# An antibody against the MBD domain of eggless

An arginine projects from a helix in the MBD domain of eggless, a histone-lysine N-methyltransferase of Drosophila melanogaster, and meets both chains of the starting antibody Fv.

Target: LDSYSPLAKPLLSGWERLVMRQKTKKSVVYKGPCGKSLRSLAEVHRYLRATENVLNVDNFDFTPDLK

Starting design: VH: EVQLVESGGGLVQPGGSLRLSCAASGFTFSDNFMNWVRQAPGKGLEWVGEIHDEGRFYTTHYAESVKGRFTISRDDSKNSLYLQMNSLKTEDTAVYYCARFLTEFGDDPDDPENQDPWGQGTTVTVSS VL: DIVMTQTPLSLSVTPGQPASISCKSSQSIRLSKNSKLLNWVLQKPGQSPQRLIYESSNRLSGVPDRFSGSGSGTDFTLKISRVEAEDVGVYYCMQDYGLITFGQGTKLEIK

Co-folded model of the target and the binder:
């Protein structure tokens, strides 16, 4: 990820993107600075609204093979 | 067993106040945002408001019809949700439900964290 | 606020026949290609409401597979392939894209 990518913003703000493996499946979890784990874009959307966050859903990508 | 139990409903005059409680059990109350929903006699469901968990700064939001008159609070040490209703009007007459609205569901339906409970409701009647 | 409009408001169905309920939102509630924040809630007579479907098409556990949801940005449909007596009640669509709002409800009865 380059520093100008919308996907870099959460990482620069102390978020962590984790790719989890279970047998042949991969899934993505975002872990926020508050310790919350967000497992879908819907969860991110609700979190960002509740916290009036400067980030938006375009800053998050739940596809395991991030380019 | 996942459970939400509302209490505190009753008869109150217009302009009066009432405080509703919702006791939660069987799931991790402190991790969840919580909602109040009401239903006037013979009418549909109306969302009243929400309160978020500590990680979301206990942020609250309200429907316009109640904003400025109702206050939602929670006490995580008591697994309890509250609705303080002030300046009550006859149109506030309703059954009041507390509810958890999960955003995502896991595969195990027996896991308490995958259940989407509503309480049985408590009735508020605002009448002279 | 996002306004949810349901049609029809009342539906009377012969047992074993299909039923279809439409819900339209005043603005898109699509979060992504595969995520539409539309829910279906059922309130059976004398009971508290219960959610049947989340994110437009996902059934909660215990919901029979004769219930199916579909839709796009603003237009959503709940279908019951073969109505049974236990399906009577009032069906609400509910969006959680913004502050939660419900449709007016659709009362399903057996004729």
């Amino acid at each position: 990820l380059d520093s100008y990518s919308p996907l870099a913003k959460p990482l620069l703000s102390g978020w962590e993107r984790l790719v989890m493996r279970q047998k042949t499946k991969k899934s993505v979890v975002y872990k926020g600075p508050c310790g919350k784990s967000l497992r879908s874009l819907a969860e991110v959307h609700r979190y960002l609204r509740a916290t009036e966050n400067v980030l938006n859903v375009d800053n998050f990508d739940f596809t395991p093979d991030l380019k | 067993e996942v459970q939400l139990v509302e209490s505190g409903g009753g008869l109150v005059q217009p302009g009066g106040s009432l405080r509703l409680s919702c006791a939660a059990s069987g799931f991790t109350f402190s991790d969840n945002f919580m909602n109040w929903v009401r239903q006037a006699p013979g009418k549909g469901l109306e969302w009243v408001g929400e309160i978020h968990d500590e990680g979301r700064f206990y942020t609250t939001h309200y429907a316009e019809s109640v904003k400025g008159r109702f206050t939602i609070s929670r006490d995580d040490s008591k697994n309890s949700l509250y609705l303080q209703m002030n300046s009550l009007k006859t149109e506030d007459t309703a059954v009041y439900y507390c509810a958890r609205f999960l955003t995502e569901f896991g595969d195990d339906p027996d896991d308490p964290e995958n259940q989407d409970p509503w309480g049985q409701g408590t009735t508020v009647t605002v009448s002279s | 606020d996002i306004v949810m409009t349901q049609t029809p408001l009342s539906l009377s169905v012969t047992p074993g026949q299909p039923a279809s309920i439409s819900c339209k939102s005043s603005q898109s509630i699509r979060l992504s290609k595969n995520s539409k924040l539309l829910n279906w809630v059922l309130q059976k007579p004398g009971q508290s409401p219960q959610r049947l479907i989340y994110e437009s098409s996902n059934r909660l556990s215990g919901v029979p597979d004769r219930f199916s949801g579909s839709g796009s940005g603003t237009d959503f449909t709940l279908k019951i392939s073969r109505v049974e007596a236990e399906d009577v009640g009032v069906y609400y669509c509910m969006q959680d894209y913004g502050l939660i709002t419900f449709g007016q409800g659709t009362k399903l009865e057996i004729k």

All structures and binding outcomes here are computed predictions, not measurements. Numbering is sequential along each chain, without an antibody scheme. Binder residues are marked heavy or light; unmarked residues, such as that arginine, Arg46, are the target's.

## Heavy Phe57Gly, light Arg30Lys and light Leu99Pro

With these three changes, the complex is predicted to be about as stable as before, so the start remains the running best. Originally, heavy Phe57 rests against Thr51, light Leu99 grazes Arg49 and light Arg30 has no lasting contact. The variant cannot be placed reliably, leaving the tie unexplained.

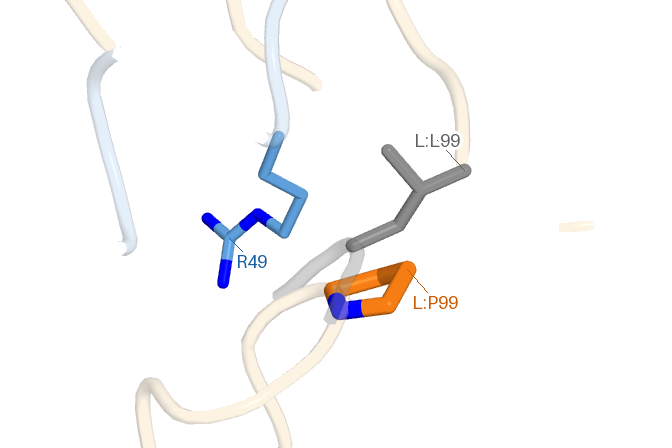
Light Leu99Pro beside Arg49, with the old side chain gray, the new orange and target residues blue. Each close-up shows one of several predicted models, with close polar atoms joined by dashes; a bond that most other predictions lack is treated as absent in the text.

## Heavy Arg56Thr

The prediction for heavy Arg56Thr is enhanced binding. The arginine lies against Tyr47, Ala50 and Thr51, but brings its positive charge close to Lys36. Threonine keeps the Tyr47 and Ala50 contacts and probably helps by removing that repulsion, while heavy Phe33 also reaches Ala50. This variant becomes the running best.

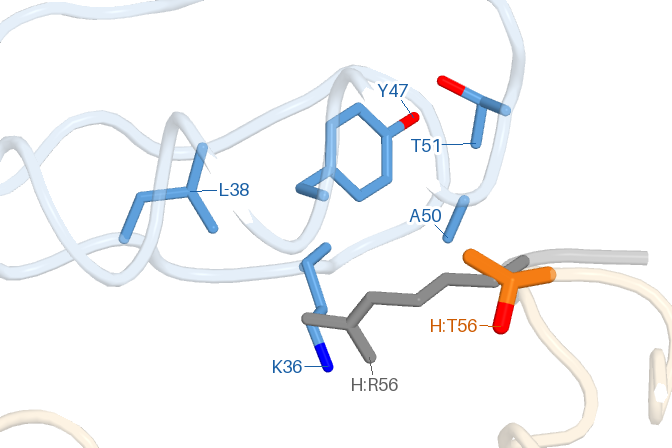
Heavy Arg56Thr among Lys36, Tyr47, Ala50 and Thr51.

## Heavy Thr103Asp, heavy Gly106Tyr and light Leu99Pro

This variant is expected to associate less readily than the running best and is dropped. Beforehand, heavy Thr103 touches Ala42 and Arg46, heavy Gly106 has no steady partner and light Leu99 skims Arg49. Without a dependable model of the new complex, no single change can be blamed.

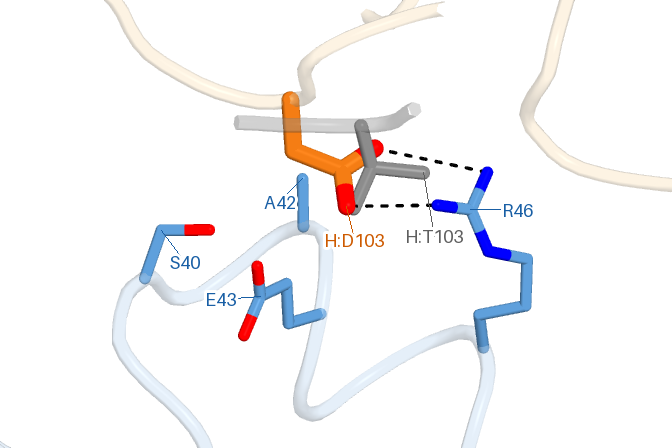
Heavy Thr103Asp near Ser40, Ala42, Glu43 and Arg46.

## Heavy Phe33Tyr, heavy Thr103Asp and heavy Glu104Tyr

If the binder acquires these changes, the modelled complex becomes far more stable, and all three carry forward. Heavy Asp103 keeps threonine's contacts and adds Glu43, a backbone hydrogen bond with Ser40 and a salt bridge to Arg46. Heavy Tyr104 trades glutamate's Ser40 hydrogen bond for packing against Arg39 and Glu43. Heavy Tyr33 retains Arg46 but leaves Ala50.

Arg46 also gains a salt bridge from heavy Glu50 and contact with heavy His52. Charge pairing and a broad aromatic surface plausibly both help, though their shares cannot be separated here.

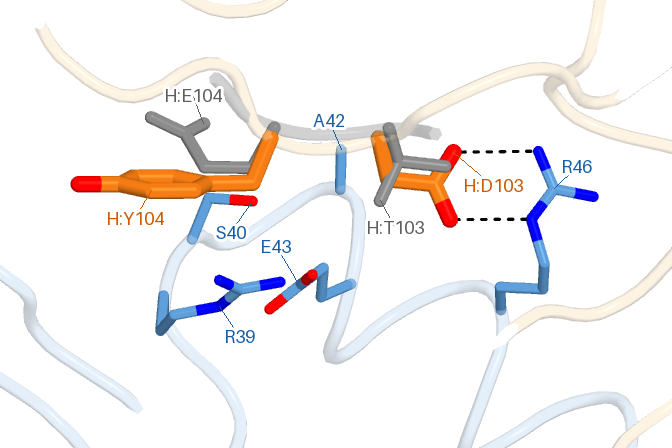
Heavy Thr103Asp and heavy Glu104Tyr with Arg39, Ser40, Glu43 and Arg46.

## Heavy Gly55Leu and heavy Phe57Gly

Together, these changes enhance predicted binding and give a new running best. Heavy Gly55 only brushes Cys34 and Tyr47, whereas leucine settles against Cys34 and Lys36, whose long hydrocarbon stem suits a nonpolar neighbour. That packing may outweigh the loss of heavy Phe57's contact with Thr51 and heavy Glu50's salt bridge.

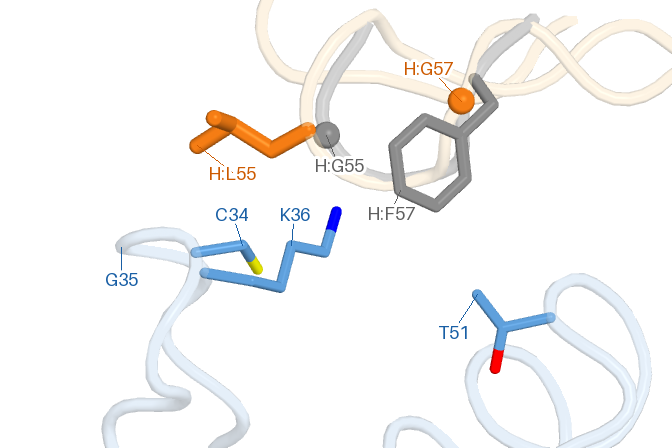
Heavy Gly55Leu and heavy Phe57Gly with Cys34, Gly35, Lys36 and Thr51.

## Heavy Glu50Asp, heavy Thr56Phe and heavy Asp103Trp

This variant is predicted to associate far less readily than the running best. Heavy Trp103 forfeits the salt bridge to Arg46, although heavy Asp50 forms one. Heavy Phe56 spreads beyond Tyr47 to Lys36, Arg46 and Ala50, while heavy Tyr33 and heavy His52 lose their packing against Arg46. Two bulky rings may disturb the fit around the arginine.

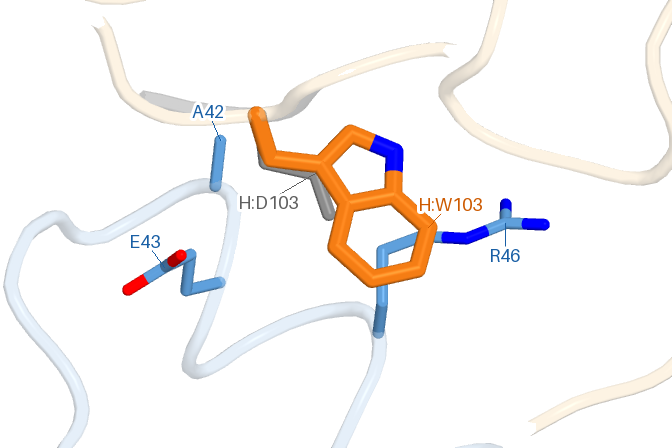
Heavy Asp103Trp beside Ala42, Glu43 and Arg46.

## Heavy His52Gln and light Ser32Trp

With this pair, the computed complex is far less stable. Light Trp32 covers Leu41, Val57 and Asp58, where serine hardly reaches Leu41. However, heavy Gln52 largely gives up histidine's packing against Arg46 and Ala50, and the hydrogen bonds from heavy Tyr33 and heavy Thr59 to those residues disappear. The central losses seem to outweigh the added surface.

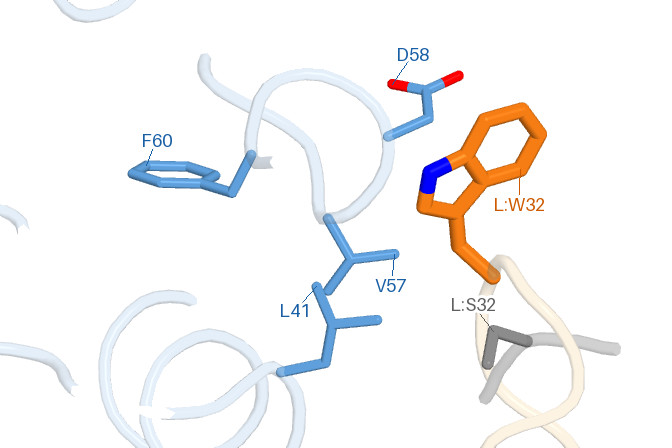
Light Ser32Trp near Leu41, Val57, Asp58 and Phe60.

## Heavy Glu50Gln and heavy Leu55Met

These changes do little to predicted binding and are not kept. Heavy Met55 holds Lys36 and exchanges Cys34 for Gly35, apparently serving much as leucine does. Heavy position 50 remains at the fringe of Arg46, charged or neutral.

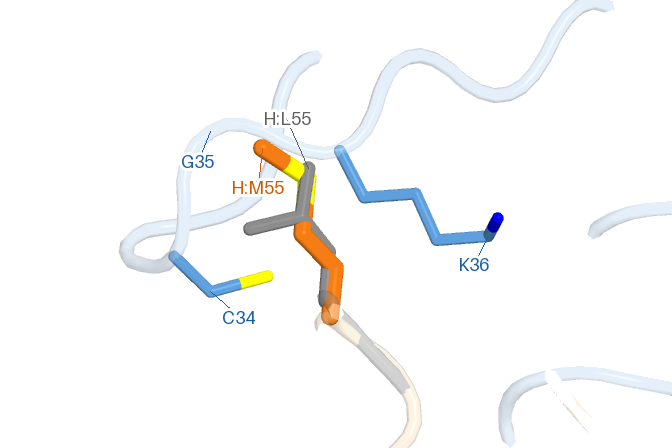
Heavy Leu55Met beside Cys34, Gly35 and Lys36.

## Heavy Leu55Phe

The heavy Leu55Phe variant is expected to associate about as readily as the running best, so leucine stays. The ring retains Cys34 and Lys36 and adds Gly35, suggesting that this patch accepts several hydrophobic shapes.

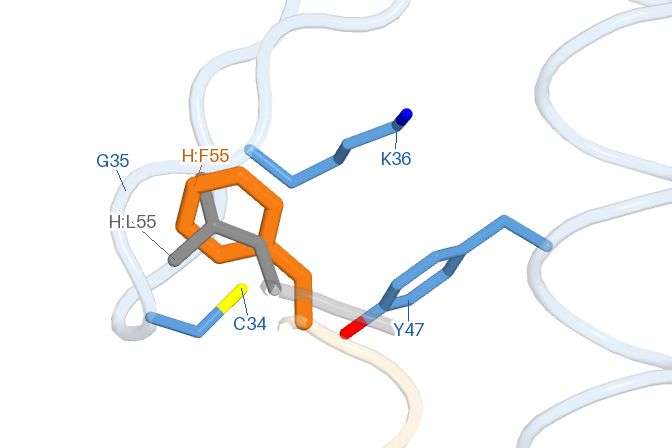
Heavy Leu55Phe with Cys34, Gly35, Lys36 and Tyr47.

## Light Gly98Trp

Assuming the binder acquires light Gly98Trp, predicted stability stays about the same. Tryptophan lies against Arg49, which glycine scarcely reaches, and heavy Glu50 pairs with that arginine. Losses elsewhere, including heavy Asp107's salt bridge to Lys25, may cancel these gains. Glycine stays.

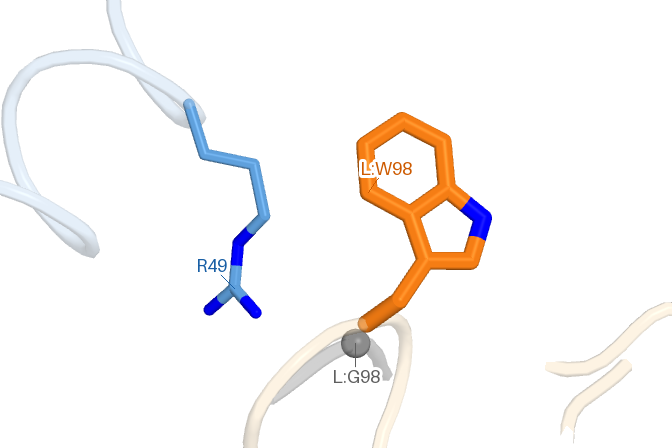
Light Gly98Trp beside Arg49.

## Light Leu99Glu

Light Leu99Glu has no clear effect on computed binding and is set aside. Like leucine, glutamate only grazes Arg49. An opposite charge nearby does not ensure a salt bridge.

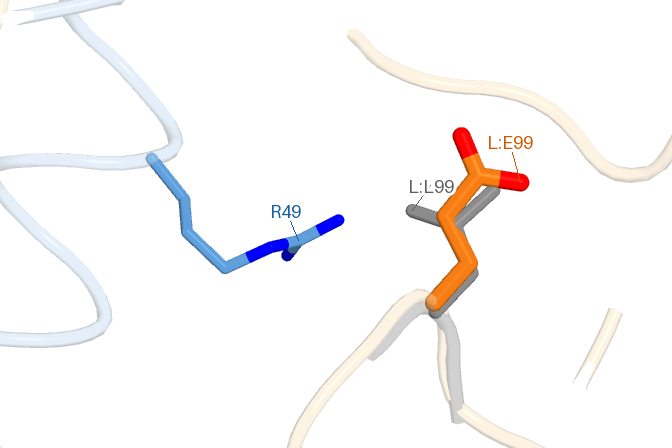
Light Leu99Glu near Arg49.

## Heavy Tyr104Gly

The heavy Tyr104Gly variant is predicted to associate less readily than the running best. Packing against Arg39 and Glu43 vanishes, as does heavy Asp103's backbone hydrogen bond with Ser40. The ring probably supplies useful surface, and flexible glycine may also loosen the loop.

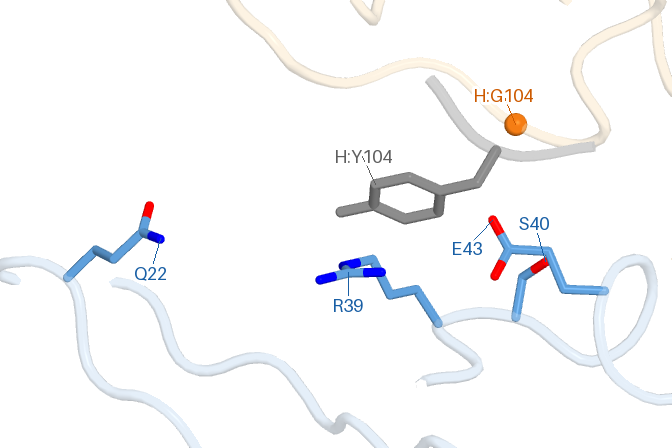
Heavy Tyr104Gly with Gln22, Arg39, Ser40 and Glu43.

## Heavy Tyr104Gly and heavy Glu113Asp

With both changes, the modelled complex is less stable than the running best. Neither acid at heavy position 113 engages the target steadily, and the Arg39 and Glu43 packing is again missing, so the absent ring is the likely cause.

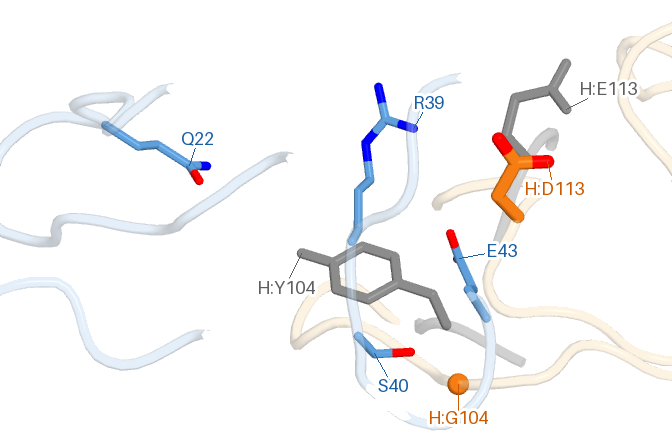
Heavy Tyr104Gly and heavy Glu113Asp, shown with Arg39, Ser40 and Glu43.

## Heavy Asp107Gln

For heavy Asp107Gln, the prediction is essentially unchanged binding, and aspartate stays. A salt bridge to Lys25 becomes simple packing. The charge pair may contribute little, as is common when water competes for both partners.

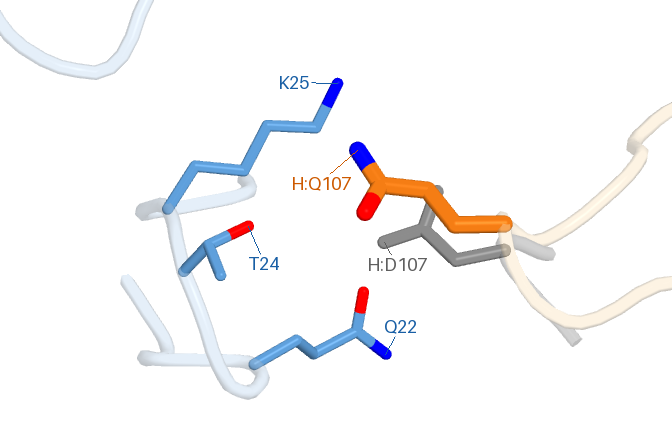
Heavy Asp107Gln near Gln22, Thr24 and Lys25.

## Heavy Thr59Met, light Asp96Glu and light Leu99Ile

This variant is expected to associate less readily than the running best. Light Glu96 preserves the Arg46 salt bridge, and light Ile99 remains marginal to Arg49. Heavy Met59, however, loses threonine's hydrogen bond to the Ala50 backbone, while Arg46 loses heavy Tyr33's hydrogen bond and heavy His52's packing. Either the missing hydroxyl or the longer acid could be responsible.

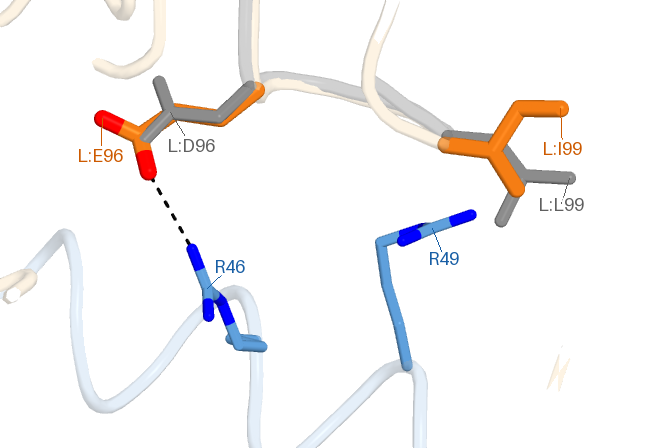
Light Asp96Glu and light Leu99Ile with Arg46 and Arg49.

## Heavy Asp103His

Given heavy Asp103His, the complex is predicted to be about as stable as before, and aspartate is retained. Histidine keeps the Ser40 hydrogen bond and packing against Ala42, Glu43 and Arg46. Arg46 loses its salt bridges here and at light Asp96 but gains one from heavy Glu50, which may compensate.

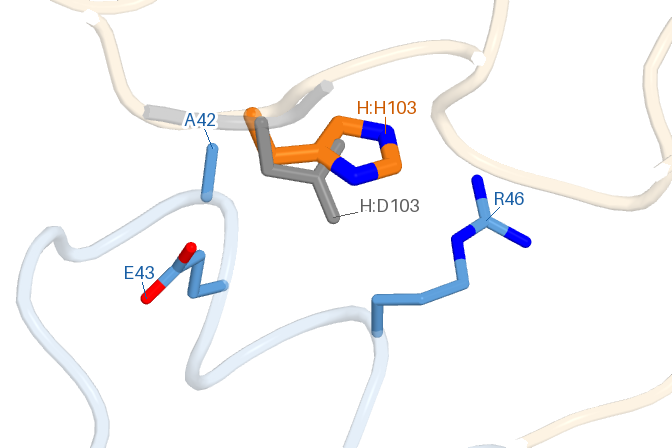
Heavy Asp103His beside Ala42, Glu43 and Arg46.

## Heavy Asn32Phe, heavy Tyr33Gly and heavy Thr56Ile

These changes leave predicted binding about level and are not carried forward. Heavy position 32 has no steady contact either way, and heavy Gly33 surrenders tyrosine's hydrogen bond and packing with Arg46. Heavy Ile56 extends beyond Tyr47 to Lys36, Ala50 and Thr51, and heavy Glu50 pairs with Arg46, possibly offsetting the loss.

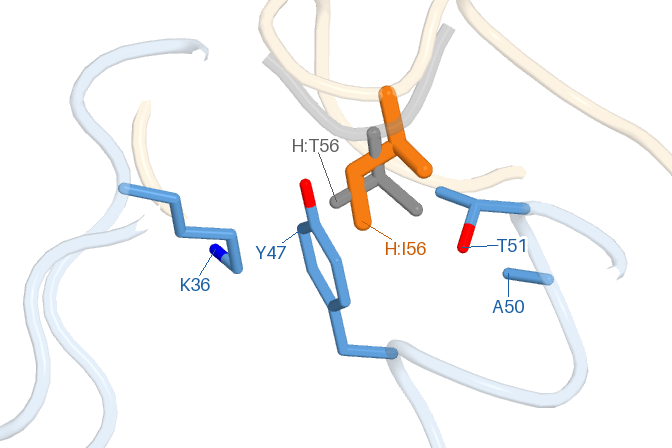
Heavy Thr56Ile among Lys36, Tyr47, Ala50 and Thr51.

## Heavy Tyr104Phe

The heavy Tyr104Phe variant is computed to associate about as readily as the running best, so tyrosine stays. Phenylalanine still covers Arg39 and Glu43, although heavy Asp103 loses its Ser40 hydrogen bond. Since the glycine variants lose that bond too, the ring appears to matter more than either the bond or the hydroxyl.

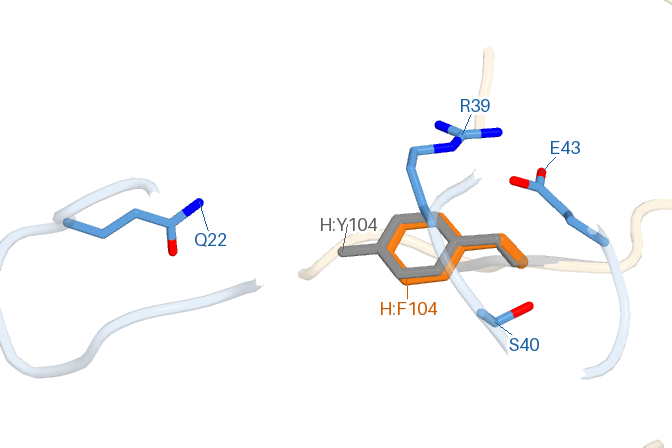
Heavy Tyr104Phe with Gln22, Arg39, Ser40 and Glu43.

## The final design and the target's preferences

The best design overall carries heavy-chain Phe33Tyr, Gly55Leu, Arg56Thr, Phe57Gly, Thr103Asp and Glu104Tyr. It is predicted to bind far better than the start, with a confidently modelled interface.

Final design: VH: EVQLVESGGGLVQPGGSLRLSCAASGFTFSDNYMNWVRQAPGKGLEWVGEIHDELTGYTTHYAESVKGRFTISRDDSKNSLYLQMNSLKTEDTAVYYCARFLDYFGDDPDDPENQDPWGQGTTVTVSS VL: DIVMTQTPLSLSVTPGQPASISCKSSQSIRLSKNSKLLNWVLQKPGQSPQRLIYESSNRLSGVPDRFSGSGSGTDFTLKISRVEAEDVGVYYCMQDYGLITFGQGTKLEIK

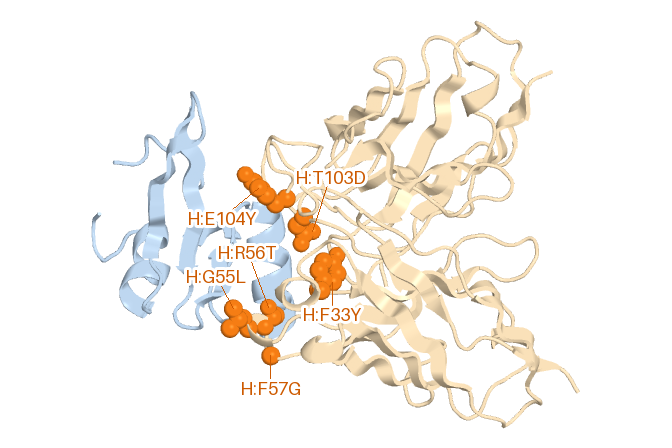
The final complex, with the target pale blue, the binder pale orange and side chains differing from the start as orange spheres.

The predictions favor surrounding Arg46 with rings and acids, here heavy Tyr33, heavy His52, heavy Asp103 and light Asp96, although the salt-bridge partner can vary. They also favor an aromatic ring at heavy 104 against Arg39 and Glu43, an uncharged residue at heavy 56 near Lys36 and, less certainly, a hydrophobic side chain at heavy 55. Heavy Asp53 pairs with Lys36, and light Leu31, light Leu37 and light Tyr97 gather around His45, but no variant tests them.

The clearest things to avoid are arginine at heavy 56 and glycine at heavy 104. Combined changes also caution against bulky rings at both heavy 56 and heavy 103, and against replacing heavy His52 or heavy Thr59. Extra bulk or charge near Arg49 brings no predicted gain.